Nanobody design against a CsbD-like domain-containing protein

The target is a CsbD-like domain-containing protein from Alphaproteobacteria.

Target sequence: MNALDDLKADLVKLRGEAEVQVHLATMEAKQEWGNIEAKWNRFVAEAGLHKSGEEIGTALQNLGNELRDAYRRLKKAL

Starting nanobody, numbered sequentially along the chain: QVQLVESGGGVVQTGDSLMLSCTVSGHIFSLLDMGWFRQTPRKQREFVAAINSSGSLTIYGNSVKGRFTVSRDNAKNMVYLRMNSLKPEDTAVYFCAVIKSGLSGATDEKYVKYWGQGTQVTVSS

Computed backbone of the complex, before any changes:
Amino acid sequence: MNALDDLKADLVKLRGEAEVQVHLATMEAKQEWGNIEAKWNRFVAEAGLHKSGEEIGTALQNLGNELRDAYRRLKKAL
Amino acid sequence: QVQLVESGGGVVQTGDSLMLSCTVSGHIFSLLDMGWFRQTPRKQREFVAAINSSGSLTIYGNSVKGRFTVSRDNAKNMVYLRMNSLKPEDTAVYFCAVIKSGLSGATDEKYVKYWGQGTQVTVSS
Repeated sequence: MNALDDLKADLVKLRGEAEVQVHLATMEAKQEWGNIEAKWNRFVAEAGLHKSGEEIGTALQNLGNELRDAYRRLKKAL
Repeated sequence: QVQLVESGGGVVQTGDSLMLSCTVSGHIFSLLDMGWFRQTPRKQREFVAAINSSGSLTIYGNSVKGRFTVSRDNAKNMVYLRMNSLKPEDTAVYFCAVIKSGLSGATDEKYVKYWGQGTQVTVSS
């Protein structure tokens, strides 16, 4: 399993956990979720352009790390 | 670009169960939020069910809640719709869909990015 596959699995898990909590949350938490979802959409788009067998680039790794941190912070705040 | 292919439709009797499948191409399937919609000739396209990328959250249209279950298998690039206690009112063409706005927007067809070709389900009395 390559670095991109590991990152995808981590982010999908963290996003899914946070999404359940936000689904039941206040308007304030849903607004912050919207900001994170914009970054998620960028990640999905960039991952879709990634060629099979290619090592993950620094930019995509950094975007993934930012998302990981954002989901973890949001989950703690809820 | 992803491609969506539905299967499992057919003619069944009232009270029967049926499982629809959707095969989704590409290496980003595990990242996609997915949904099911249905269309009858006399009505606008109706939201049926949606599931987020991990499968941790599902939502259902009121007319199917409690009877239908959406699920996914990310290893096989598959989304499923198990339909129990089928009624004549469930007769429709069922479409698999990729949702572009997350599950909070999943009920509105305007937020569907890609549609499948559809599979016919006909429920007889």

Every structure and every effect on binding described here is a computer prediction, and none has been measured.

Round 1 mutates the binder's Leu57 to Pro in CDR2 and Lys100 to Arg in CDR3. Leu57 rests against target Glu19, Val20 and His23, while Lys100 only grazes target Asn41. The calculation strongly disfavors the pair and finds no reliable binding pose, so the starting design remains the parent, the best design so far. Proline may distort the loop and shorten its reach toward the target, though the arginine could also contribute.

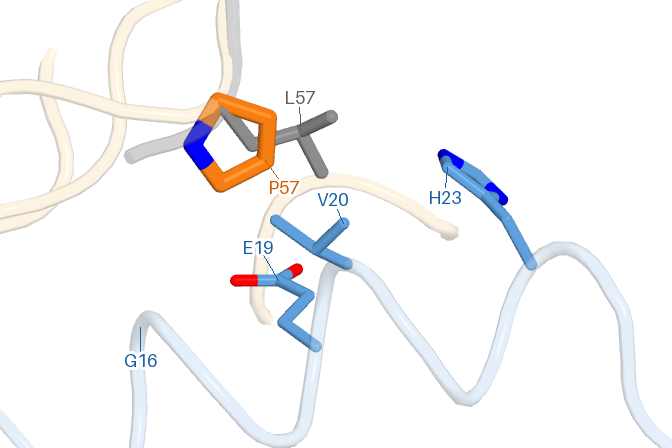
Leu57 to Pro near target Gly16, Glu19, Val20 and His23, with the old side chain in gray, the new one in orange and target residues in blue. In every panel, a dashed line is a polar contact in that particular model; the text follows the consensus of the predictions, so the two can differ.

Round 2 changes Ser54 to Ala in CDR2 and Lys113 to Ser in CDR3. Ser54 lies against target Val12, and Lys113 has no lasting contact. The calculation is essentially indifferent, and the parent stays. Ala54 meets Val12 just as serine does and Ser113 remains off the interface, which suggests that the hydroxyl at 54 is dispensable.

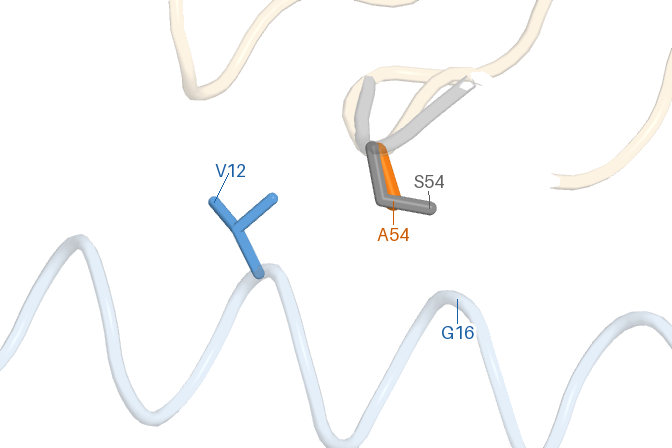
Ser54 to Ala beside target Val12 and Gly16.

Round 3 takes Ile28 to Gly in CDR1 and Asn52 to Arg in CDR2. Ile28 sits on target Ala47, and Asn52 both touches and hydrogen-bonds to target Glu19. The variant is heavily disfavored and cannot be placed with confidence. Glycine removes a hydrophobic contact, and arginine, although opposite in charge to Glu19, may be too long for the space asparagine fills. Either could be responsible.

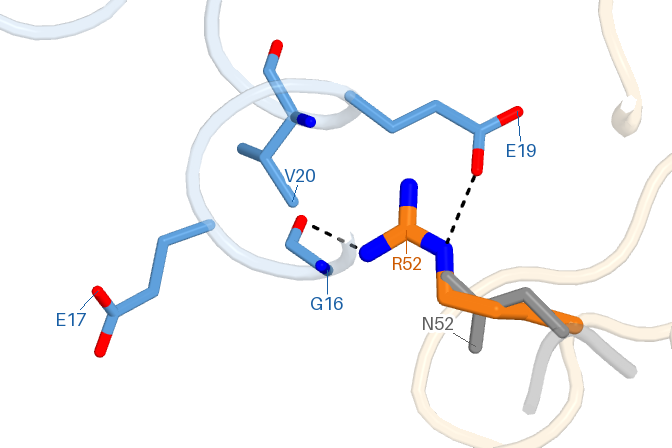
Asn52 to Arg with target Gly16, Glu17, Glu19 and Val20.

Round 4 mutates Ser30 to Ile in CDR1 and Gly102 to Phe in CDR3. Ser30 brushes target Lys8 and Val12, and Gly102 brushes target Arg15 and Glu37. This pair is favored by the calculation and becomes the parent. Ile30 now packs against Lys8 and Val12, plausibly because a hydrophobic side chain suits the valine and the carbon stem of the lysine. Phe102 only skims target Glu19, but the binder's neighboring Leu103 gains contact with target Val22 and Trp33. The gain could come from either loop.

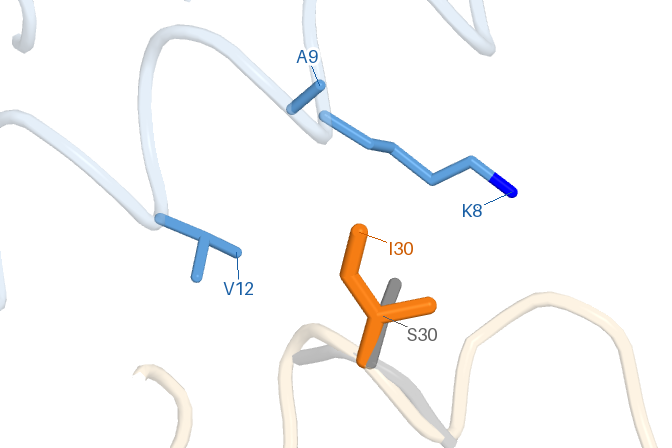
Ser30 to Ile beside target Lys8, Ala9 and Val12.

Round 5 combines Asp33 to Trp in CDR1, Ser56 to Tyr in CDR2 and Leu103 to Arg. The binder's Asp33 forms a salt bridge with target Arg15, close to the like charges of target Glu19 and Glu37. Ser56 lies on target Gly16 and hydrogen-bonds to its backbone, and Leu103 leans on target Val22 and Trp33. The calculation disfavors the set by a wide margin, leaving no dependable pose. Losing the salt bridge, crowding Gly16 with a ring and putting a charge on a hydrophobic patch are all plausible causes.

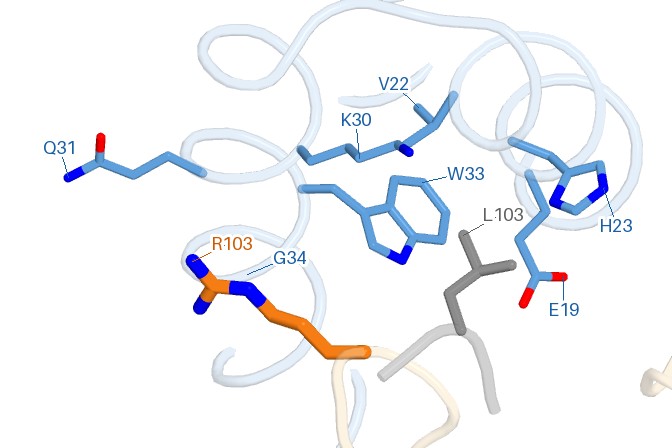
Leu103 to Arg, with the variant laid onto the parent's pose, near target Glu19, Val22, His23 and Trp33.

Round 6 pairs Ile30 to Lys with Asn52 to Arg. In the parent, Ile30 covers target Lys8 and Val12, and Asn52 holds target Glu19. The result is strongly disfavored, again without a credible pose. Lys30 would bring a positive charge next to the target's Lys8. Arg52 has now appeared in two such variants, which casts suspicion on it without isolating it.

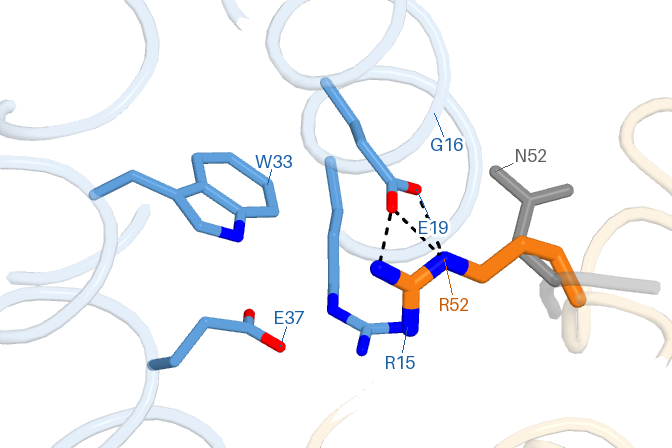
Asn52 to Arg among target Arg15, Gly16, Glu19, Trp33 and Glu37.

Round 7 changes Leu32 to Gly in CDR1 and Phe102 to Ile. Both old residues are marginal contacts, Leu32 with target Val44 and Phe102 with target Glu19. The calculation sharply disfavors the variant and settles on no pose. Such light contacts do not explain the result. One possibility is that Leu32 supports the shape of CDR1, which glycine would loosen.

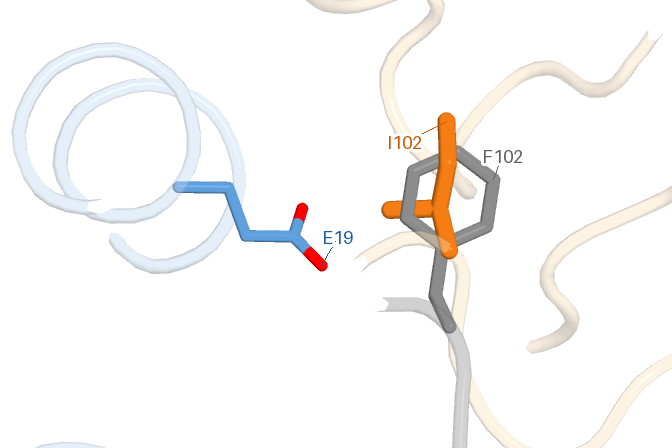
Phe102 to Ile near target Glu19.

Round 8 brings Ser54 to Ala together with Leu57 to Tyr. Ser54 touches target Val12, and Leu57 spans target Glu19, Val20 and His23. The calculation favors this combination, and both mutations pass into the parent. Ala54 keeps the Val12 contact, while Tyr57 packs against His23 and hydrogen-bonds to it. Elsewhere, Ser56 stops packing on target Gly16 and Leu103 leaves target Val22. Since Ala54 made little difference in round 2, the tyrosine, offering histidine both a ring and a hydroxyl, is the likelier source of the gain.

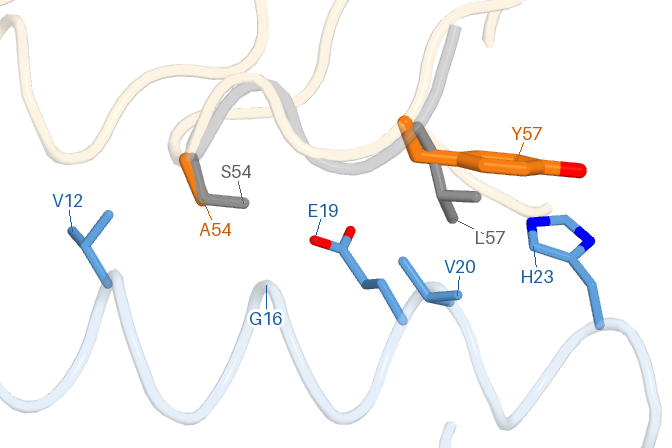
Leu57 to Tyr and Ser54 to Ala with target Val12, Gly16, Glu19, Val20 and His23.

Round 9 mutates Tyr57 to Thr and Phe102 to His. Tyr57 is hydrogen-bonded to target His23 and packed against it, and Phe102 lightly meets target Glu19. The pair is disfavored by the calculation. Thr57 merely grazes target Glu19 and Val20, His102 makes no stable contact, and Ile30 slips off target Val12. Threonine has a hydroxyl but seems too short to reach His23, which may account for part of the loss.

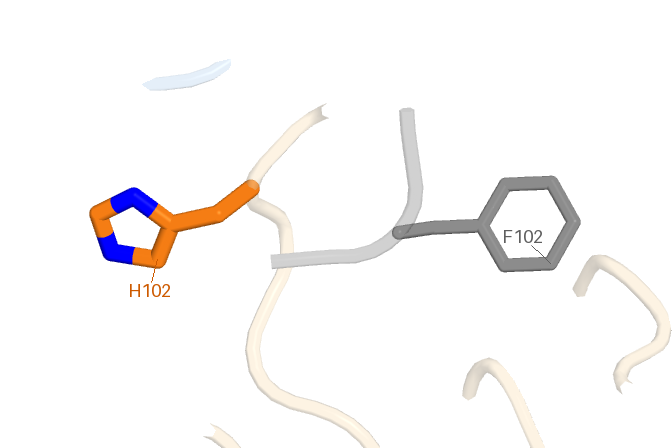
Phe102 to His, with the parent laid onto the new pose and no target residue near enough to draw.

Round 10 takes Ile30 to Tyr and Ser56 to Ala. Ile30 packs against target Lys8 and Val12, and Ser56 hydrogen-bonds to the backbone of target Gly16. The calculation comes out heavily against the variant, and its placement on the target is uncertain. A tyrosine ring may be too bulky at 30, and alanine has no side-chain group to offer the Gly16 backbone.

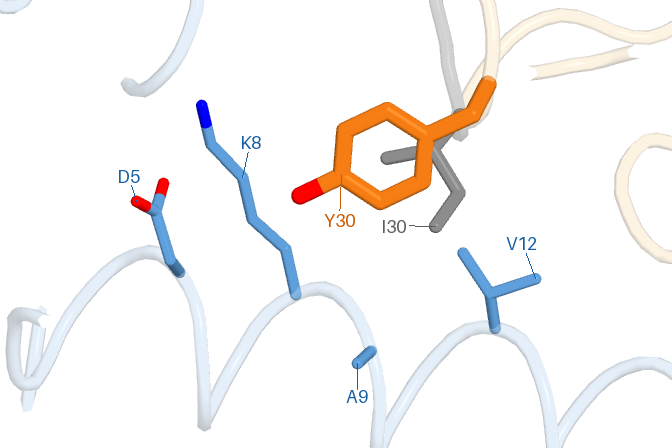
Ile30 to Tyr beside target Asp5, Lys8, Ala9 and Val12.

Round 11 returns Phe102 to Gly and changes Ser104 to Leu, both in CDR3. Phe102 just reaches target Glu19, and Ser104 has no persistent contact. Favored by the calculation, this variant becomes the parent. Leu104 packs on target His23 alongside the binder's Tyr57, Gly102 again brushes target Arg15 and Glu37, and Ser56 regains its packing on target Gly16. The added cover on His23 is a reasonable explanation, although the return to glycine may also help. The phenylalanine from round 4 is evidently not required.

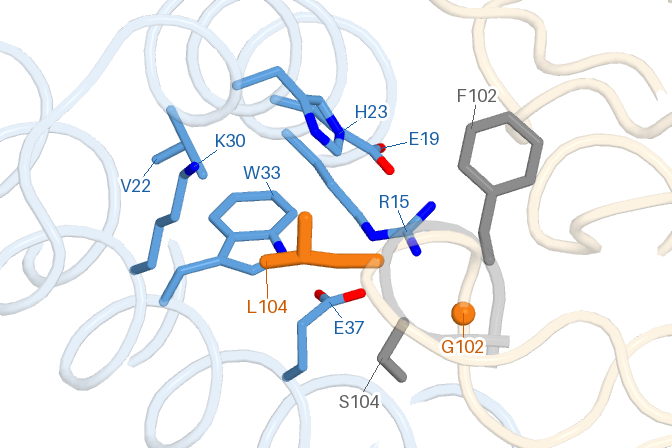
Phe102 to Gly and Ser104 to Leu with target Arg15, Glu19, Val22, His23, Trp33 and Glu37.

Round 12 combines Ala54 to Ser, Ser56 to Thr and, in CDR3, Gly105 to Thr. Ala54 touches target Val12, Ser56 packs and hydrogen-bonds at target Gly16, and Gly105 makes no regular contact. The calculation disfavors the set. Ser54 still meets Val12 and Thr105 stays clear of the target, while Thr56 keeps the hydrogen bond but loses the packing. Its branched side chain may fit poorly against the helix, or replacing Gly105 may constrain CDR3.

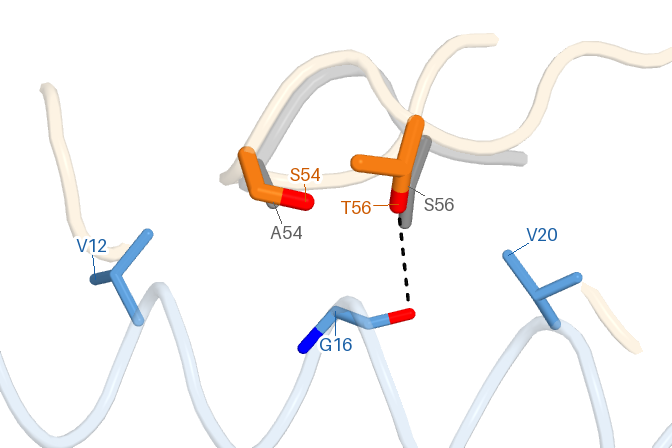
Ser56 to Thr and Ala54 to Ser near target Val12, Gly16 and Val20.

Round 13 changes Ile28 to Thr and Lys100 to Gln. Ile28 now rests on target Ala47 and Gly48, and Lys100 grazes target Asn41. This pair is strongly disfavored. Thr28 only skims its two partners, and Gln100 grazes Asn41 as before. Tyr57 picks up target Val20, but the binder's His27 loses a hydrogen bond to target Lys8. A smaller, more polar residue at 28 probably anchors this end of CDR1 less well.

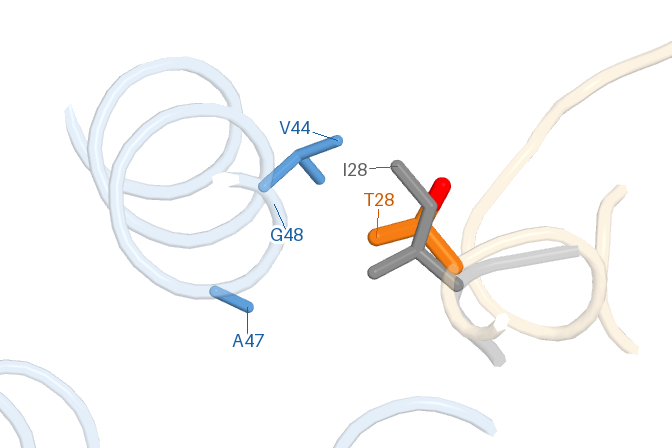
Ile28 to Thr beside target Val44, Ala47 and Gly48.

Round 14 pairs Ser56 to Asn with Lys100 to Gln. Ser56 sits on target Gly16 and bonds to its backbone, and Lys100 is at the fringe of target Asn41. The calculation disfavors the variant, though less severely than the previous one. Both new residues reproduce the old contacts, yet His27 again loses a hydrogen bond to target Lys8. Nothing at the mutated sites explains the drop.

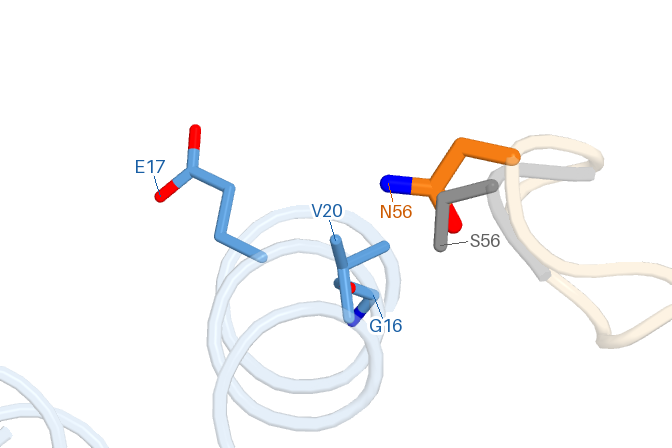
Ser56 to Asn with target Gly16, Glu17 and Val20.

Round 15 puts Ile28 to Thr together with Ser56 to Asn, at the contacts with target Ala47 and Gly48 and with target Gly16, respectively. The calculation disfavors this strongly. Asn56 preserves the Gly16 interactions, but Thr28 again makes only glancing contact. His27 gains packing on target Gly48 and loses a hydrogen bond to target Lys8, while Asn52 stops packing on target Glu19 and Tyr57 settles on Glu19 and Val20. Across rounds 13 to 15, the pairs containing Thr28 fare worst, which points to the value of isoleucine there.

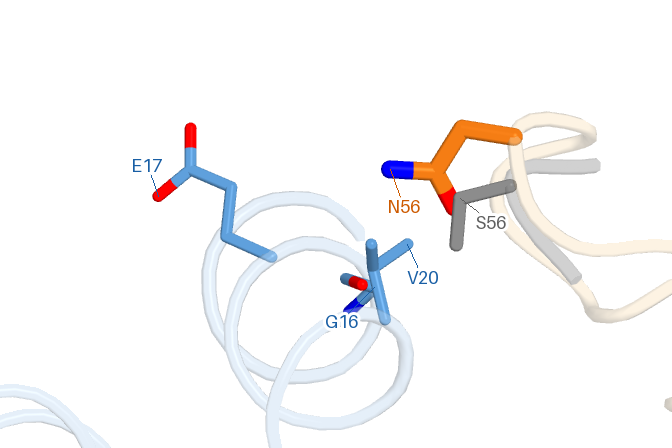
Ser56 to Asn near target Gly16, Glu17 and Val20.

Round 16 mutates Met34 to Leu in CDR1 and Lys100 to Gln. Met34 has no consistent target contact, and Lys100 brushes target Asn41. The variant is heavily disfavored by the calculation. Neither new residue engages the target, but CDR1 rearranges: His27 gives up its hydrogen bonds to target Lys8 and packs on target Val44, and Ile28 trades target Gly48 for Lys8. Position 34 usually points into a nanobody's core, so leucine may disturb the loop's footing.

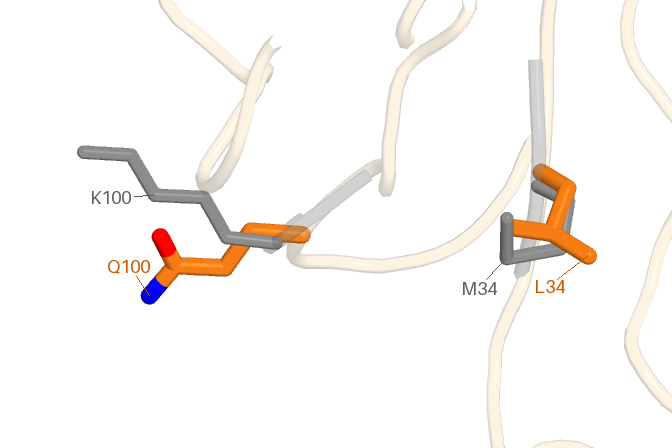
Lys100 to Gln and Met34 to Leu, with no target residue close enough to draw.

Round 17 combines Ser56 to Asn, Lys100 to Gln and, also in CDR3, Ser101 to Gly. Ser56 engages target Gly16, Lys100 grazes target Asn41, and Ser101 has no steady partner. The calculation favors the set, and all three mutations join the parent. Asn56 keeps the packing and backbone hydrogen bond, Gln100 leaves the interface, Gly101 brushes Asn41, and His27 retains its bonds to target Lys8. The only difference from round 14 is Gly101, so it earns the credit in this background. Its own contact is slight, and it may work by letting CDR3 adopt a more comfortable backbone shape.

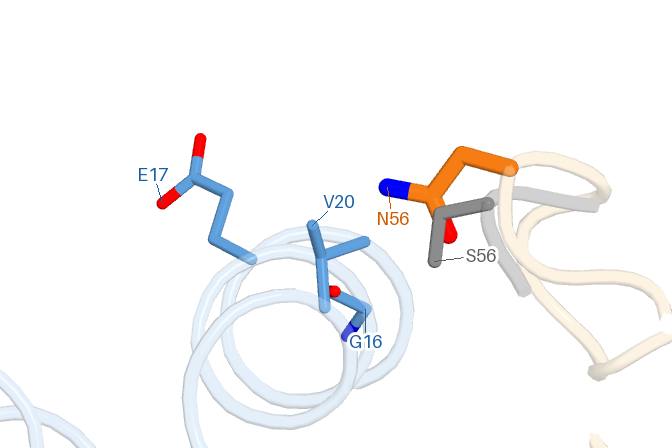
Ser56 to Asn beside target Gly16, Glu17 and Val20.

Round 18 changes Ile30 to Phe and Asp33 to Gln. Ile30 packs on target Lys8, and Asp33 makes its salt bridge with target Arg15 near target Glu19 and Glu37. The pair is strongly disfavored, with no trustworthy pose, and the parent stands. Glutamine would relieve the repulsion from the glutamates but forfeit the salt bridge, and phenylalanine may be too large at 30, as suspected for tyrosine. The two effects cannot be separated.

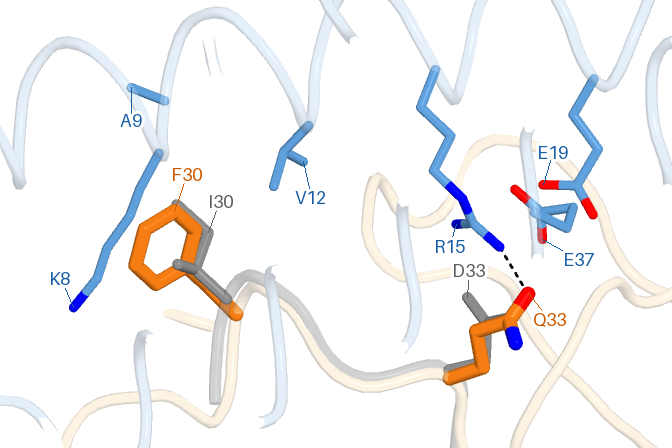
Ile30 to Phe and Asp33 to Gln with target Lys8, Ala9, Val12, Arg15, Glu19 and Glu37.

The best design overall comes from round 17. It differs from the start by Ile30, Ala54, Asn56, Tyr57, Gln100, Gly101 and Leu104. The calculation favors it over the starting nanobody by a large margin and predicts its interface with confidence.

Final sequence: QVQLVESGGGVVQTGDSLMLSCTVSGHIFILLDMGWFRQTPRKQREFVAAINSAGNYTIYGNSVKGRFTVSRDNAKNMVYLRMNSLKPEDTAVYFCAVIQGGLLGATDEKYVKYWGQGTQVTVSS

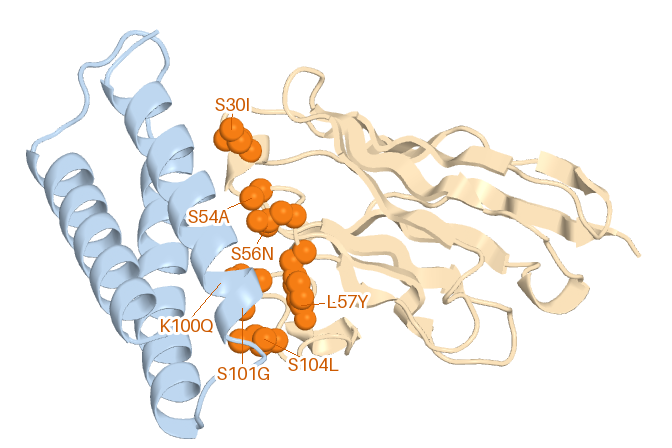
The whole final complex, with the target in pale blue, the binder in pale orange and side chains that differ from the start as orange spheres.

Against this largely helical site, the predictions favor a CDR1 that combines hydrophobic packing with a few polar anchors. His27 hydrogen-bonds to target Lys8 and the backbone of target Ala47, and Ile28 covers target Ala47 and Gly48. Position 30 does best with a medium-sized aliphatic residue on target Lys8. Leu31, never varied, packs against target Lys8, Trp40, Phe43 and Val44. Asp33 looks worth keeping for its salt bridge to target Arg15, despite the nearby glutamates.

In CDR2 the predictions favor compact side chains close to the helix: Asn52 bonded to target Glu19, Ser53 bonded to target Arg15, alanine or serine at 54 on target Val12, and serine or, with Gly101 present, asparagine at 56 on the backbone of target Gly16. Target His23 appears to reward larger partners, with Tyr57 supplying a ring and a hydrogen bond and Leu104 adding hydrophobic cover from CDR3. Glycine at 101 helps alongside Asn56 and Gln100, and glycine suffices at 102.

The calculation disfavors variants with glycine or threonine at 28, lysine or an aromatic ring at 30, tryptophan or glutamine at 33, arginine at 52 or 103, alanine, threonine or tyrosine at 56, and proline or threonine at 57. The same goes for those replacing Leu32 or Met34, which have little or no target contact. Each of these was tried alongside other mutations, so they are substitutions to avoid provisionally until tested alone.